Our target was a DUF3037 domain-containing protein from Bacteroidales.

Its sequence: MQGKHLYEYAVIRLVPKVEREEFFNVGVILFSKKANFIKSVCLVNEEKLKLYVSEVDRELVFAHLDVFNKICSGSKDGGPIAQLDVPERFRWLTAVRSSCIQTSRPHAGFSDDLDRTLERLFKELVL

The starting antibody Fv, numbered sequentially along each chain: VH: QVQLVQSGAEVKKPGASVKVSCKASGYTFTNYLMHWVRQAPGQGLEWMGYIRPKNGNTKYNEKFRGKATMTSDTSASTAYMELSSLRSDDTAVYYCARNIGSGISMGYWGQGTTVTVSS VL: DIVMTQSPSTLSASVGDRVTITCKASQDIPLFRAWYQQKPGKAPKLLISDGTTLQSGVPSRFSGSGSGTEFTLTISSLQPDDFATYFCQQGRVFPLTFGQGTKLEIK

This is the structural model for those sequences.
């Protein structure tokens, strides 16, 4: 516990058609309130995406993912949501909604290096 | 339980100013935005801007820049909106509203303050 | 500014009807859509945030849908308590903007 940060992470999911309840992982977002940390890492597996081209528009997927990442980073291009504080942005990004980009529920853990933890989770859950 | 209680109705002459207050309770005042929304008689809703009480930063709808001044007093958990150089077309109900914790949408509203400007 | 255009401006319907109110944005606003209900003399009440998220205490007969530039609010079985004016709102780009409102009249 000493020297460690409480964090929450969620898996970022591509949902080709919400009604089918199918998805595959395309990234990880990690948040720590006390460290004022929020960061995402994303990679879309193009071979998996090709299997769903009849159900989802590729351009729409990347547009939604781009907005997701802009809000995560707090970019001016992310609009009003991207101007919220780090905890508010995390809660918005991980809230349940009907979209081709969704997340898992948040999962908690402890880390002494948040960037390294994010990298590990990305490798384990997305790659 | 989140509550926003606004100051009472005001009747003003053209050229005067008015300061509407919005007292918040039931949550940590500095953790959320406070929006101001106006509604002229028989009209729709119009976003005026917000203040972030944590640091006093504001975002104004350009239409109201110079007309409205938004401030807050964190020790009193109170947001204020002052309208200057009042004209008859400033007659409206003015609402304060707090954002929901997971977005920008206005989940909690004050009861509204009617400002009437008559000559 | 993003212009939000609601249709219809006034809607008359009977109790039990399925009612749909449409909001059109002047540009794409994925995910950044809200719906509000306002009764005479009262503050607006948030019904749906972020396109489809129903707020606590809002009856399940209310639902939101749509994508891109066109969004709908649906009431699946109209009740007498639903007589009100409804506003859509976008949160994608500053300034935040509302639709002009749809007055729902029972009967």
């Amino acid at each position: 516990m000493q020297g460690k940060h409480l964090y929450e992470y969620a898996v970022i999911r591509l949902v080709p058609k919400v009604e089918r309840e199918e998805f595959f992982n395309v990234g990880v977002i990690l948040f720590s309130k006390k460290a004022n940390f929020i960061k995402s890492v994303c990679l879309v597996n193009e071979e998996k995406l090709k299997l769903y081209v009849s159900e989802v528009d590729r351009e729409l997927v990347f547009a939604h993912l781009d907005v997701f990442n802009k809000i995560c980073s707090g970019s001016k291009d992310g609009g009003p949501i991207a101007q919220l504080d780090v905890p508010e942005r995390f809660r918005w990004l991980t809230a349940v909604r009907s979209s081709c980009i969704q997340t898992s529920r948040p999962h908690a853990g402890f880390s002494d290096d948040l960037d390294r933890t994010l990298e590990r989770l990305f490798k384990e859950l997305v790659l | 339980q989140v509550q926003l209680v606004q100051s009472g109705a005001e009747v003003k002459k053209p050229g005067a100013s008015v300061k509407v207050s919005c007292k918040a309770s039931g949550y940590t005042f500095t953790n959320y935005l406070m929006h101001w929304v106006r509604q002229a008689p028989g009209q729709g809703l119009e976003w005026m801007g917000y203040i972030r009480p944590k640091n006093g930063n504001t975002k104004y709808n350009e239409k109201f820049r110079g007309k409205a001044t938004m401030t807050s007093d964190t020790s009193a958990s109170t947001a204020y909106m002052e309208l200057s150089s009042l004209r008859s077309d400033d007659t409206a109900v003015y609402y304060c509203a707090r954002n929901i914790g997971s977005g920008i949408s206005m989940g909690y509203w004050g009861q509204g303050t009617t400002v009437t400007v008559s000559s | 500014d993003i212009v939000m255009t609601q249709s219809p401006s006034t809607l008359s319907a009977s109790v039990g009807d399925r009612v749909t109110i449409t909001c059109k944005a002047s540009q794409d606003i994925p995910l950044f859509r809200a719906w509000y209900q306002q009764k005479p003399g009262k503050a607006p009440k948030l019904l749906i945030s972020d396109g489809t998220t129903l707020q606590s205490g809002v009856p399940s007969r209310f639902s939101g849908s749509g994508s891109g530039t066109e969004f709908t609010l649906t009431i699946s079985s109209l009740q007498p308590d639903d007589f009100a004016t409804y506003f859509c709102q976008q949160g994608r780009v500053f300034p935040l903007t509302f639709g002009q409102g749809t007055k729902l009249e029972i009967k």

Every structure and outcome here reflects a computer prediction of the interface, and nothing was measured at the bench.

## Light Val93Glu

We began with light Val93Glu, a variant expected to bind the target more tightly than the starting sequence. This CDR-L3 position only grazed target Pro80 with either side chain. Elsewhere, heavy Leu33, heavy Ile104 and light Arg92 lost contacts, so the interface offered no clear explanation. The variant became the parent sequence, our best so far.

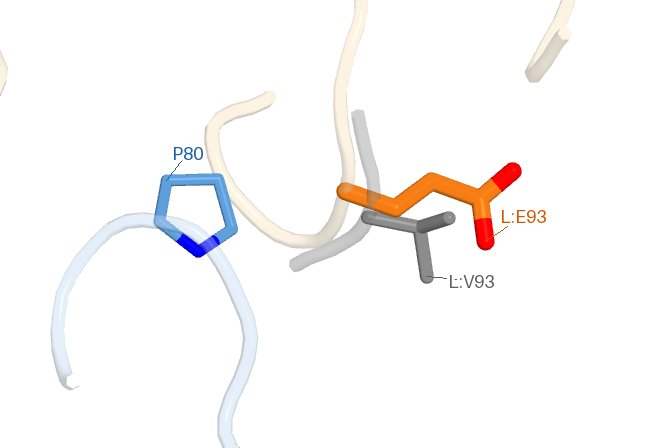
Light Val93Glu near target Pro80, with the old side chain in gray, the new one in orange and the target in blue. In every panel, a dashed line is a polar contact in that particular model; a bond that most other predictions lack is treated as absent in the text.

## Heavy Gly101Trp/light Arg92His

Against the target, heavy Gly101Trp/light Arg92His was predicted to perform worse than the parent sequence. The backbone of heavy Gly101, in CDR-H3, had hydrogen-bonded to target Arg91, while light Arg92, in CDR-L3, had skimmed target Asp77 through Pro80. The variant could not be placed reliably. A bulky tryptophan may have crowded the loop, but either substitution could have been responsible.

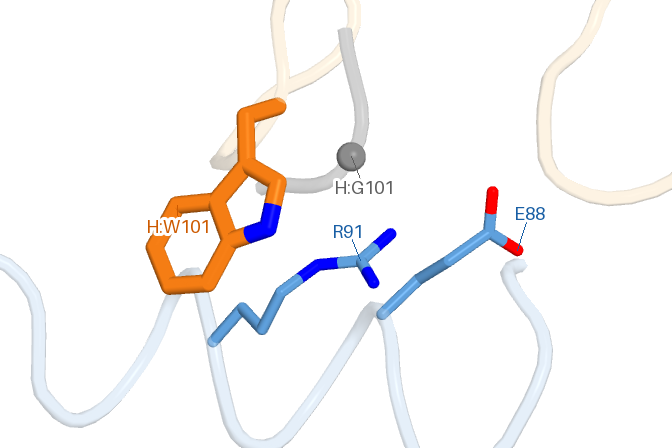
Heavy Gly101Trp beside target Glu88 and Arg91.

## Heavy Tyr50Met/light Leu31Ile

Incorporating heavy Tyr50Met/light Leu31Ile sharply reduced the predicted affinity. Heavy Tyr50, in CDR-H2, had only brushed target Gln83, whereas light Leu31, in CDR-L1, had rested against target His64 and Trp92. No trustworthy complex emerged to explain the drop, and the parent sequence stayed.

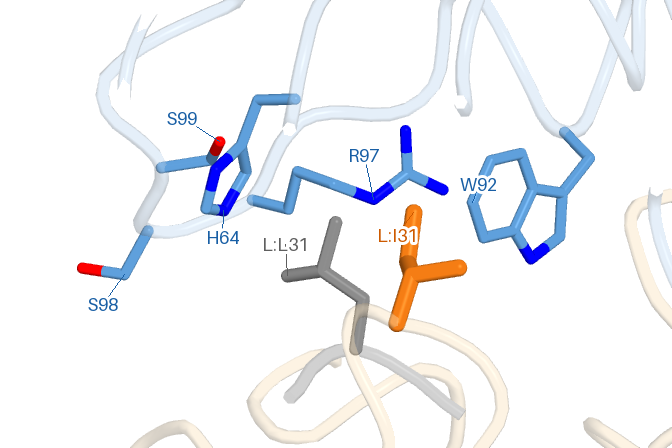
Light Leu31Ile, overlaid on the earlier pose, among target His64, Trp92 and Arg97.

## Light Gly91Tyr

One would have expected light Gly91Tyr to bind more tightly than the parent sequence. This CDR-L3 glycine had scarcely reached target Pro80, but tyrosine packed against target Ile81. Heavy Ile104 also regained target Pro80 and light Phe94 met target Gln83, although heavy Asn99 lost its hydrogen bond to target Glu88. The ring probably covered hydrophobic surface that glycine had left open, and the substitution was carried forward.

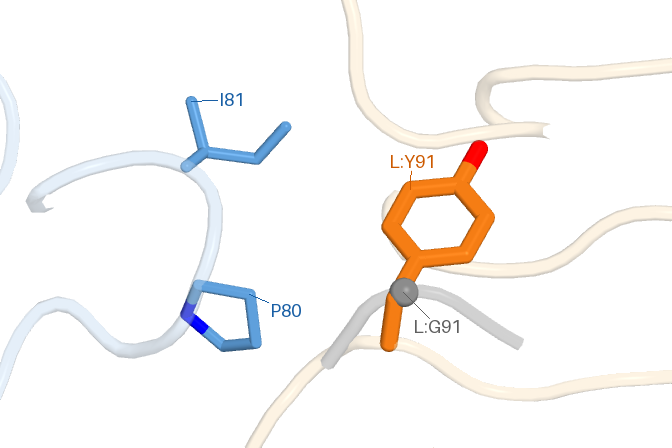
Light Gly91Tyr next to target Pro80 and Ile81.

## Heavy Arg52Ile/light Phe94Leu

In the predictions, heavy Arg52Ile/light Phe94Leu performed far worse than the parent sequence. Heavy Arg52, in CDR-H2, had formed salt bridges with target Asp85 and Glu88, and light Phe94, in CDR-L3, had lain against target Pro80 and Gln83. The variant's placement was uncertain, and with a charge and an aromatic ring removed together, their effects could not be separated.

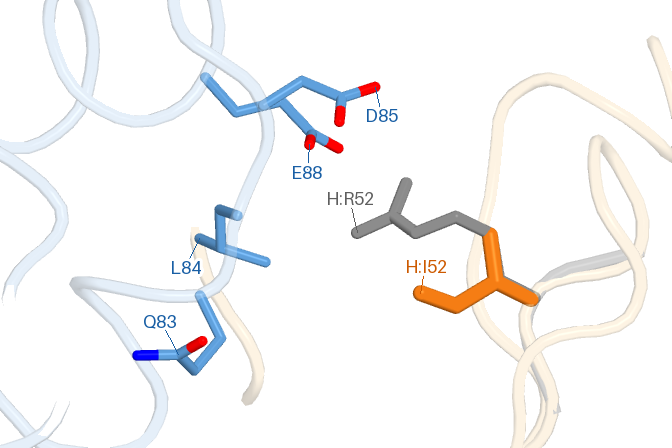
Heavy Arg52Ile, superimposed on the earlier pose, near target Asp85 and Glu88.

## Light Phe94Ile

Introducing light Phe94Ile alone greatly lowered the computed affinity. Isoleucine still touched target Pro80 but no longer packed against target Gln83, and light Leu96 lost its hold on that proline. A shorter, branched side chain apparently could not span the helical surface as the flat ring had, so phenylalanine stayed.

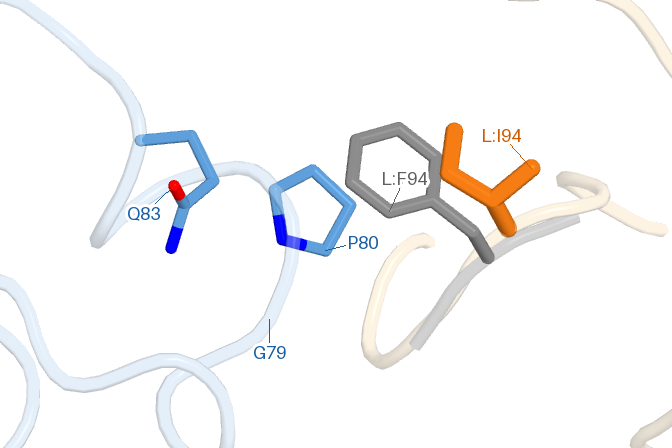
Light Phe94Ile with target Gly79, Pro80 and Gln83.

## Heavy Arg52Ile

Heavy Arg52Ile by itself was expected to bind far more weakly than the parent sequence. Isoleucine had no charge to offer target Asp85 and Glu88, and no dependable binding arrangement appeared. This substitution was therefore damaging even with light Phe94 intact, most likely through the missing salt bridges.

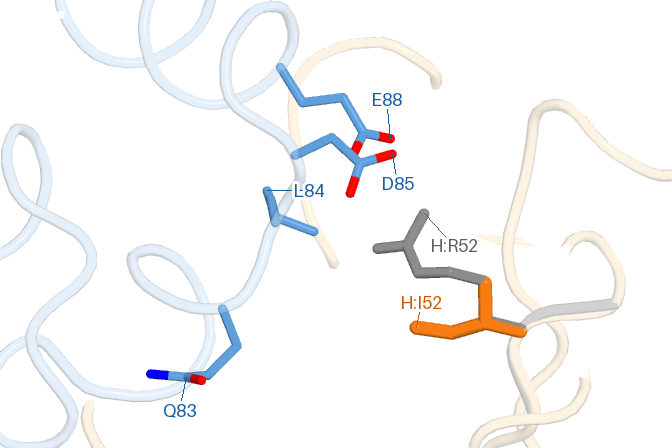
The lone heavy Arg52Ile substitution, laid onto the earlier pose, with target Gln83, Leu84, Asp85 and Glu88.

## Light Arg92Pro

Against the target, light Arg92Pro was predicted to fare far worse than the parent sequence. By this stage, the arginine had recovered a hydrogen bond to the backbone of target Asp77. Proline could not donate that bond, and its rigid ring may also have distorted CDR-L3, though the modelled complex was too uncertain to tell. Arginine was retained.

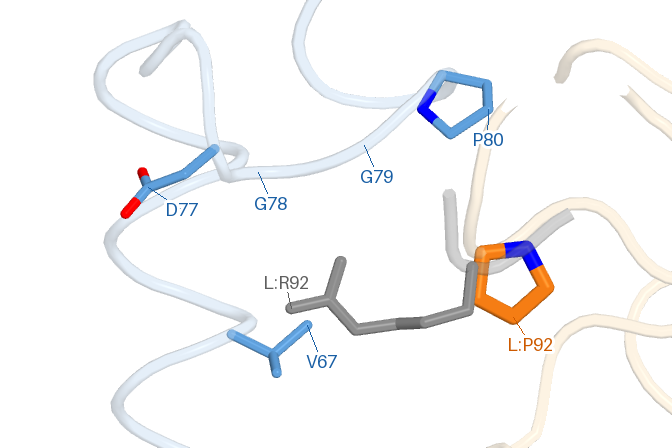
Light Arg92Pro near target Val67 and the stretch from Asp77 to Pro80.

## Heavy Ser102Ala/light Leu31Ile

Incorporating heavy Ser102Ala/light Leu31Ile boosted the predicted affinity. In CDR-H3, serine had only grazed target Trp92, whereas alanine settled against target Arg91 and Trp92. Light Ile31 kept leucine's contacts with target Trp92 and Arg97 but gave up target Ser99.

A methyl group plausibly suited the tryptophan's surroundings better than a hydroxyl, although neither substitution was tested alone. Light Ile31 was at least tolerated here, which cast suspicion on heavy Tyr50Met in the earlier pairing. Both new residues entered the parent sequence.

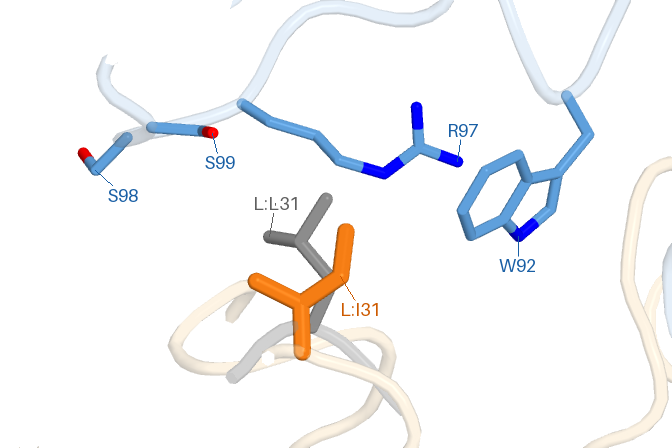
Light Leu31Ile beside target Trp92, Arg97, Ser98 and Ser99.

## Light Asp50Ile/Glu93Phe

We would have expected light Asp50Ile/Glu93Phe to bind more weakly than the parent sequence. Light Asp50, in CDR-L2, had nestled against target Trp92 and Arg97, hydrogen-bonding to the first and forming a salt bridge with the second. Isoleucine offered only packing, against target Trp92 and Val96, while light Phe93 stayed at the fringe of target Pro80.

Light Arg92 also lost its hydrogen bond, and gains at heavy Arg52, Asn99 and Gly101 evidently did not compensate. The missing carboxylate seemed a likely cause, and neither substitution was kept.

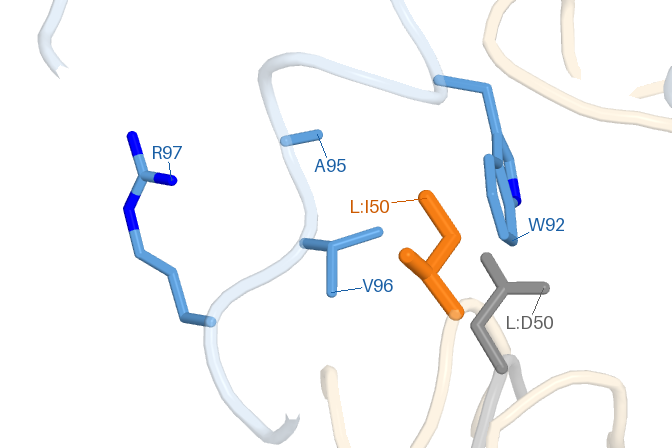
Light Asp50Ile among target Trp92, Ala95, Val96 and Arg97.

## Light Asp50Gln

Light Asp50Gln performed worse than the parent sequence in the calculations. Glutamine still leaned on target Trp92, but the hydrogen bond disappeared, along with the salt bridge to target Arg97. Since neither a hydrophobic nor a neutral polar replacement preserved those bonds, the site appeared to prefer a short, negatively charged side chain.

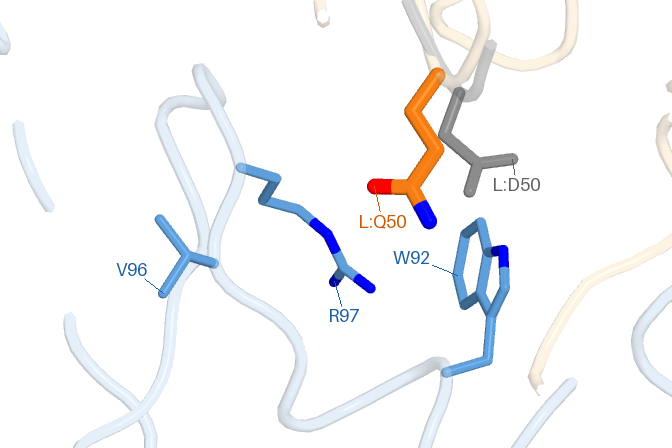
Light Asp50Gln with target Trp92, Val96 and Arg97.

## Heavy Arg52Asn

Introducing heavy Arg52Asn cut the predicted affinity steeply, and the antibody found no convincing position on the target. Asparagine, though polar, lacked the reach and charge with which arginine had engaged target Asp85 and Glu88. Together with the isoleucine result, this suggested that the acidic pair needed a long, positive partner.

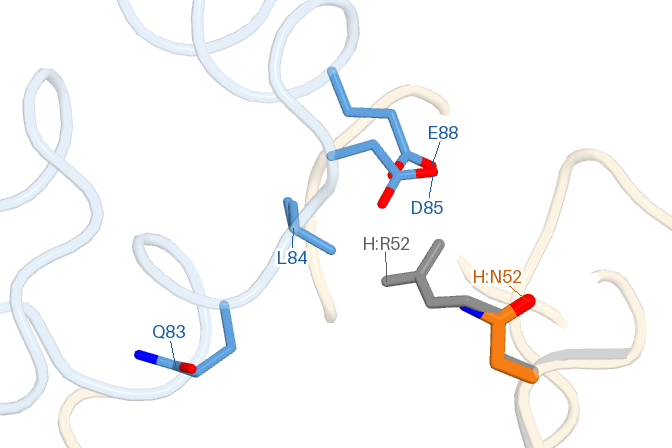
Heavy Arg52Asn, placed on the earlier pose, near target Asp85 and Glu88.

## Light Pro30Leu

Light Pro30Leu was expected to bind far more tightly than the parent sequence. This CDR-L1 proline had made only glancing contact with target His64, whereas leucine lay across target Ala63, His64 and Val67. Light Asp50 lost its packing against target Arg97 but kept the salt bridge. The longer hydrophobic side chain probably helped by covering neighboring turns of the helix, and it joined the parent sequence.

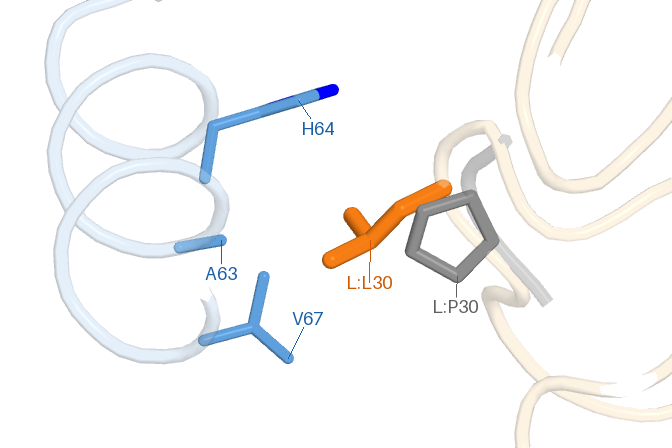
Light Pro30Leu alongside target Ala63, His64 and Val67.

## Heavy Arg52Leu/light Ile31Lys

Against the target, heavy Arg52Leu/light Ile31Lys was predicted to perform far worse than the parent sequence. The antibody sat differently: heavy Leu52 met target Trp92 instead of the acidic pair, while light Lys31 lost isoleucine's contact with that tryptophan and found no stable partner. Removing a paired charge and adding a charge at a hydrophobic contact could both have contributed.

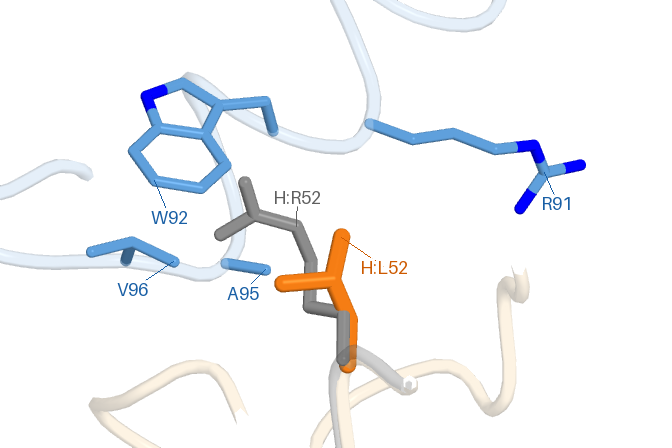
Heavy Arg52Leu, with the old binder laid onto the new pose, near target Arg91, Trp92, Ala95 and Val96.

## What the predictions favored

The best design combined heavy Ser102Ala with light Pro30Leu/Leu31Ile/Gly91Tyr/Val93Glu. It was predicted to bind far better than the starting antibody, through a confidently modelled interface.

Its sequence: VH: QVQLVQSGAEVKKPGASVKVSCKASGYTFTNYLMHWVRQAPGQGLEWMGYIRPKNGNTKYNEKFRGKATMTSDTSASTAYMELSSLRSDDTAVYYCARNIGAGISMGYWGQGTTVTVSS VL: DIVMTQSPSTLSASVGDRVTITCKASQDILIFRAWYQQKPGKAPKLLISDGTTLQSGVPSRFSGSGSGTEFTLTISSLQPDDFATYFCQQYREFPLTFGQGTKLEIK

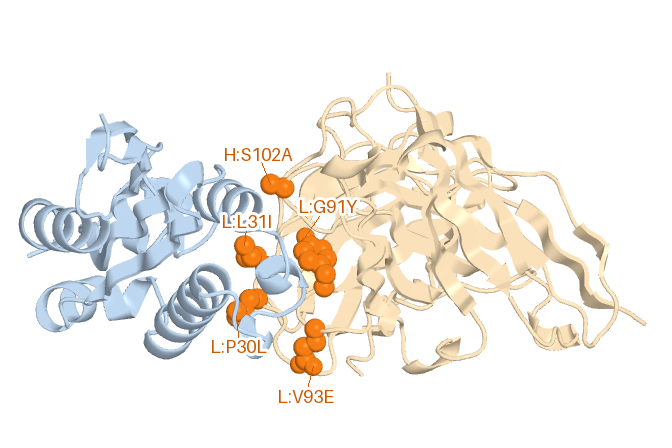
The whole final complex, with the target in pale blue, the binder in pale orange and side chains that differ from the start as orange spheres.

The predictions favored hydrophobic coverage of the target's helices. That meant leucine at light 30 against target Ala63, His64 and Val67, with light Phe32 spanning target Val67, Ile71, Ile81 and Trp92. Heavy Ile104, light Leu96 and an aromatic ring at light 94 gathered around target Pro80, while heavy Ala102 and light Ile31 flanked target Trp92. Tyrosine at light 91 and glutamate at light 93 were also favored, although neither was among the main final contacts.

The predictions also favored matched polar partners: heavy Arg52 for target Asp85 and Glu88, heavy Lys54 for target Asp85, light Asp50 for target Trp92 and Arg97, and light Arg92 for the backbone of target Asp77. They argued against neutralizing heavy 52 or light 50, placing proline at light 92, or trading the ring at light 94 for a branched aliphatic side chain.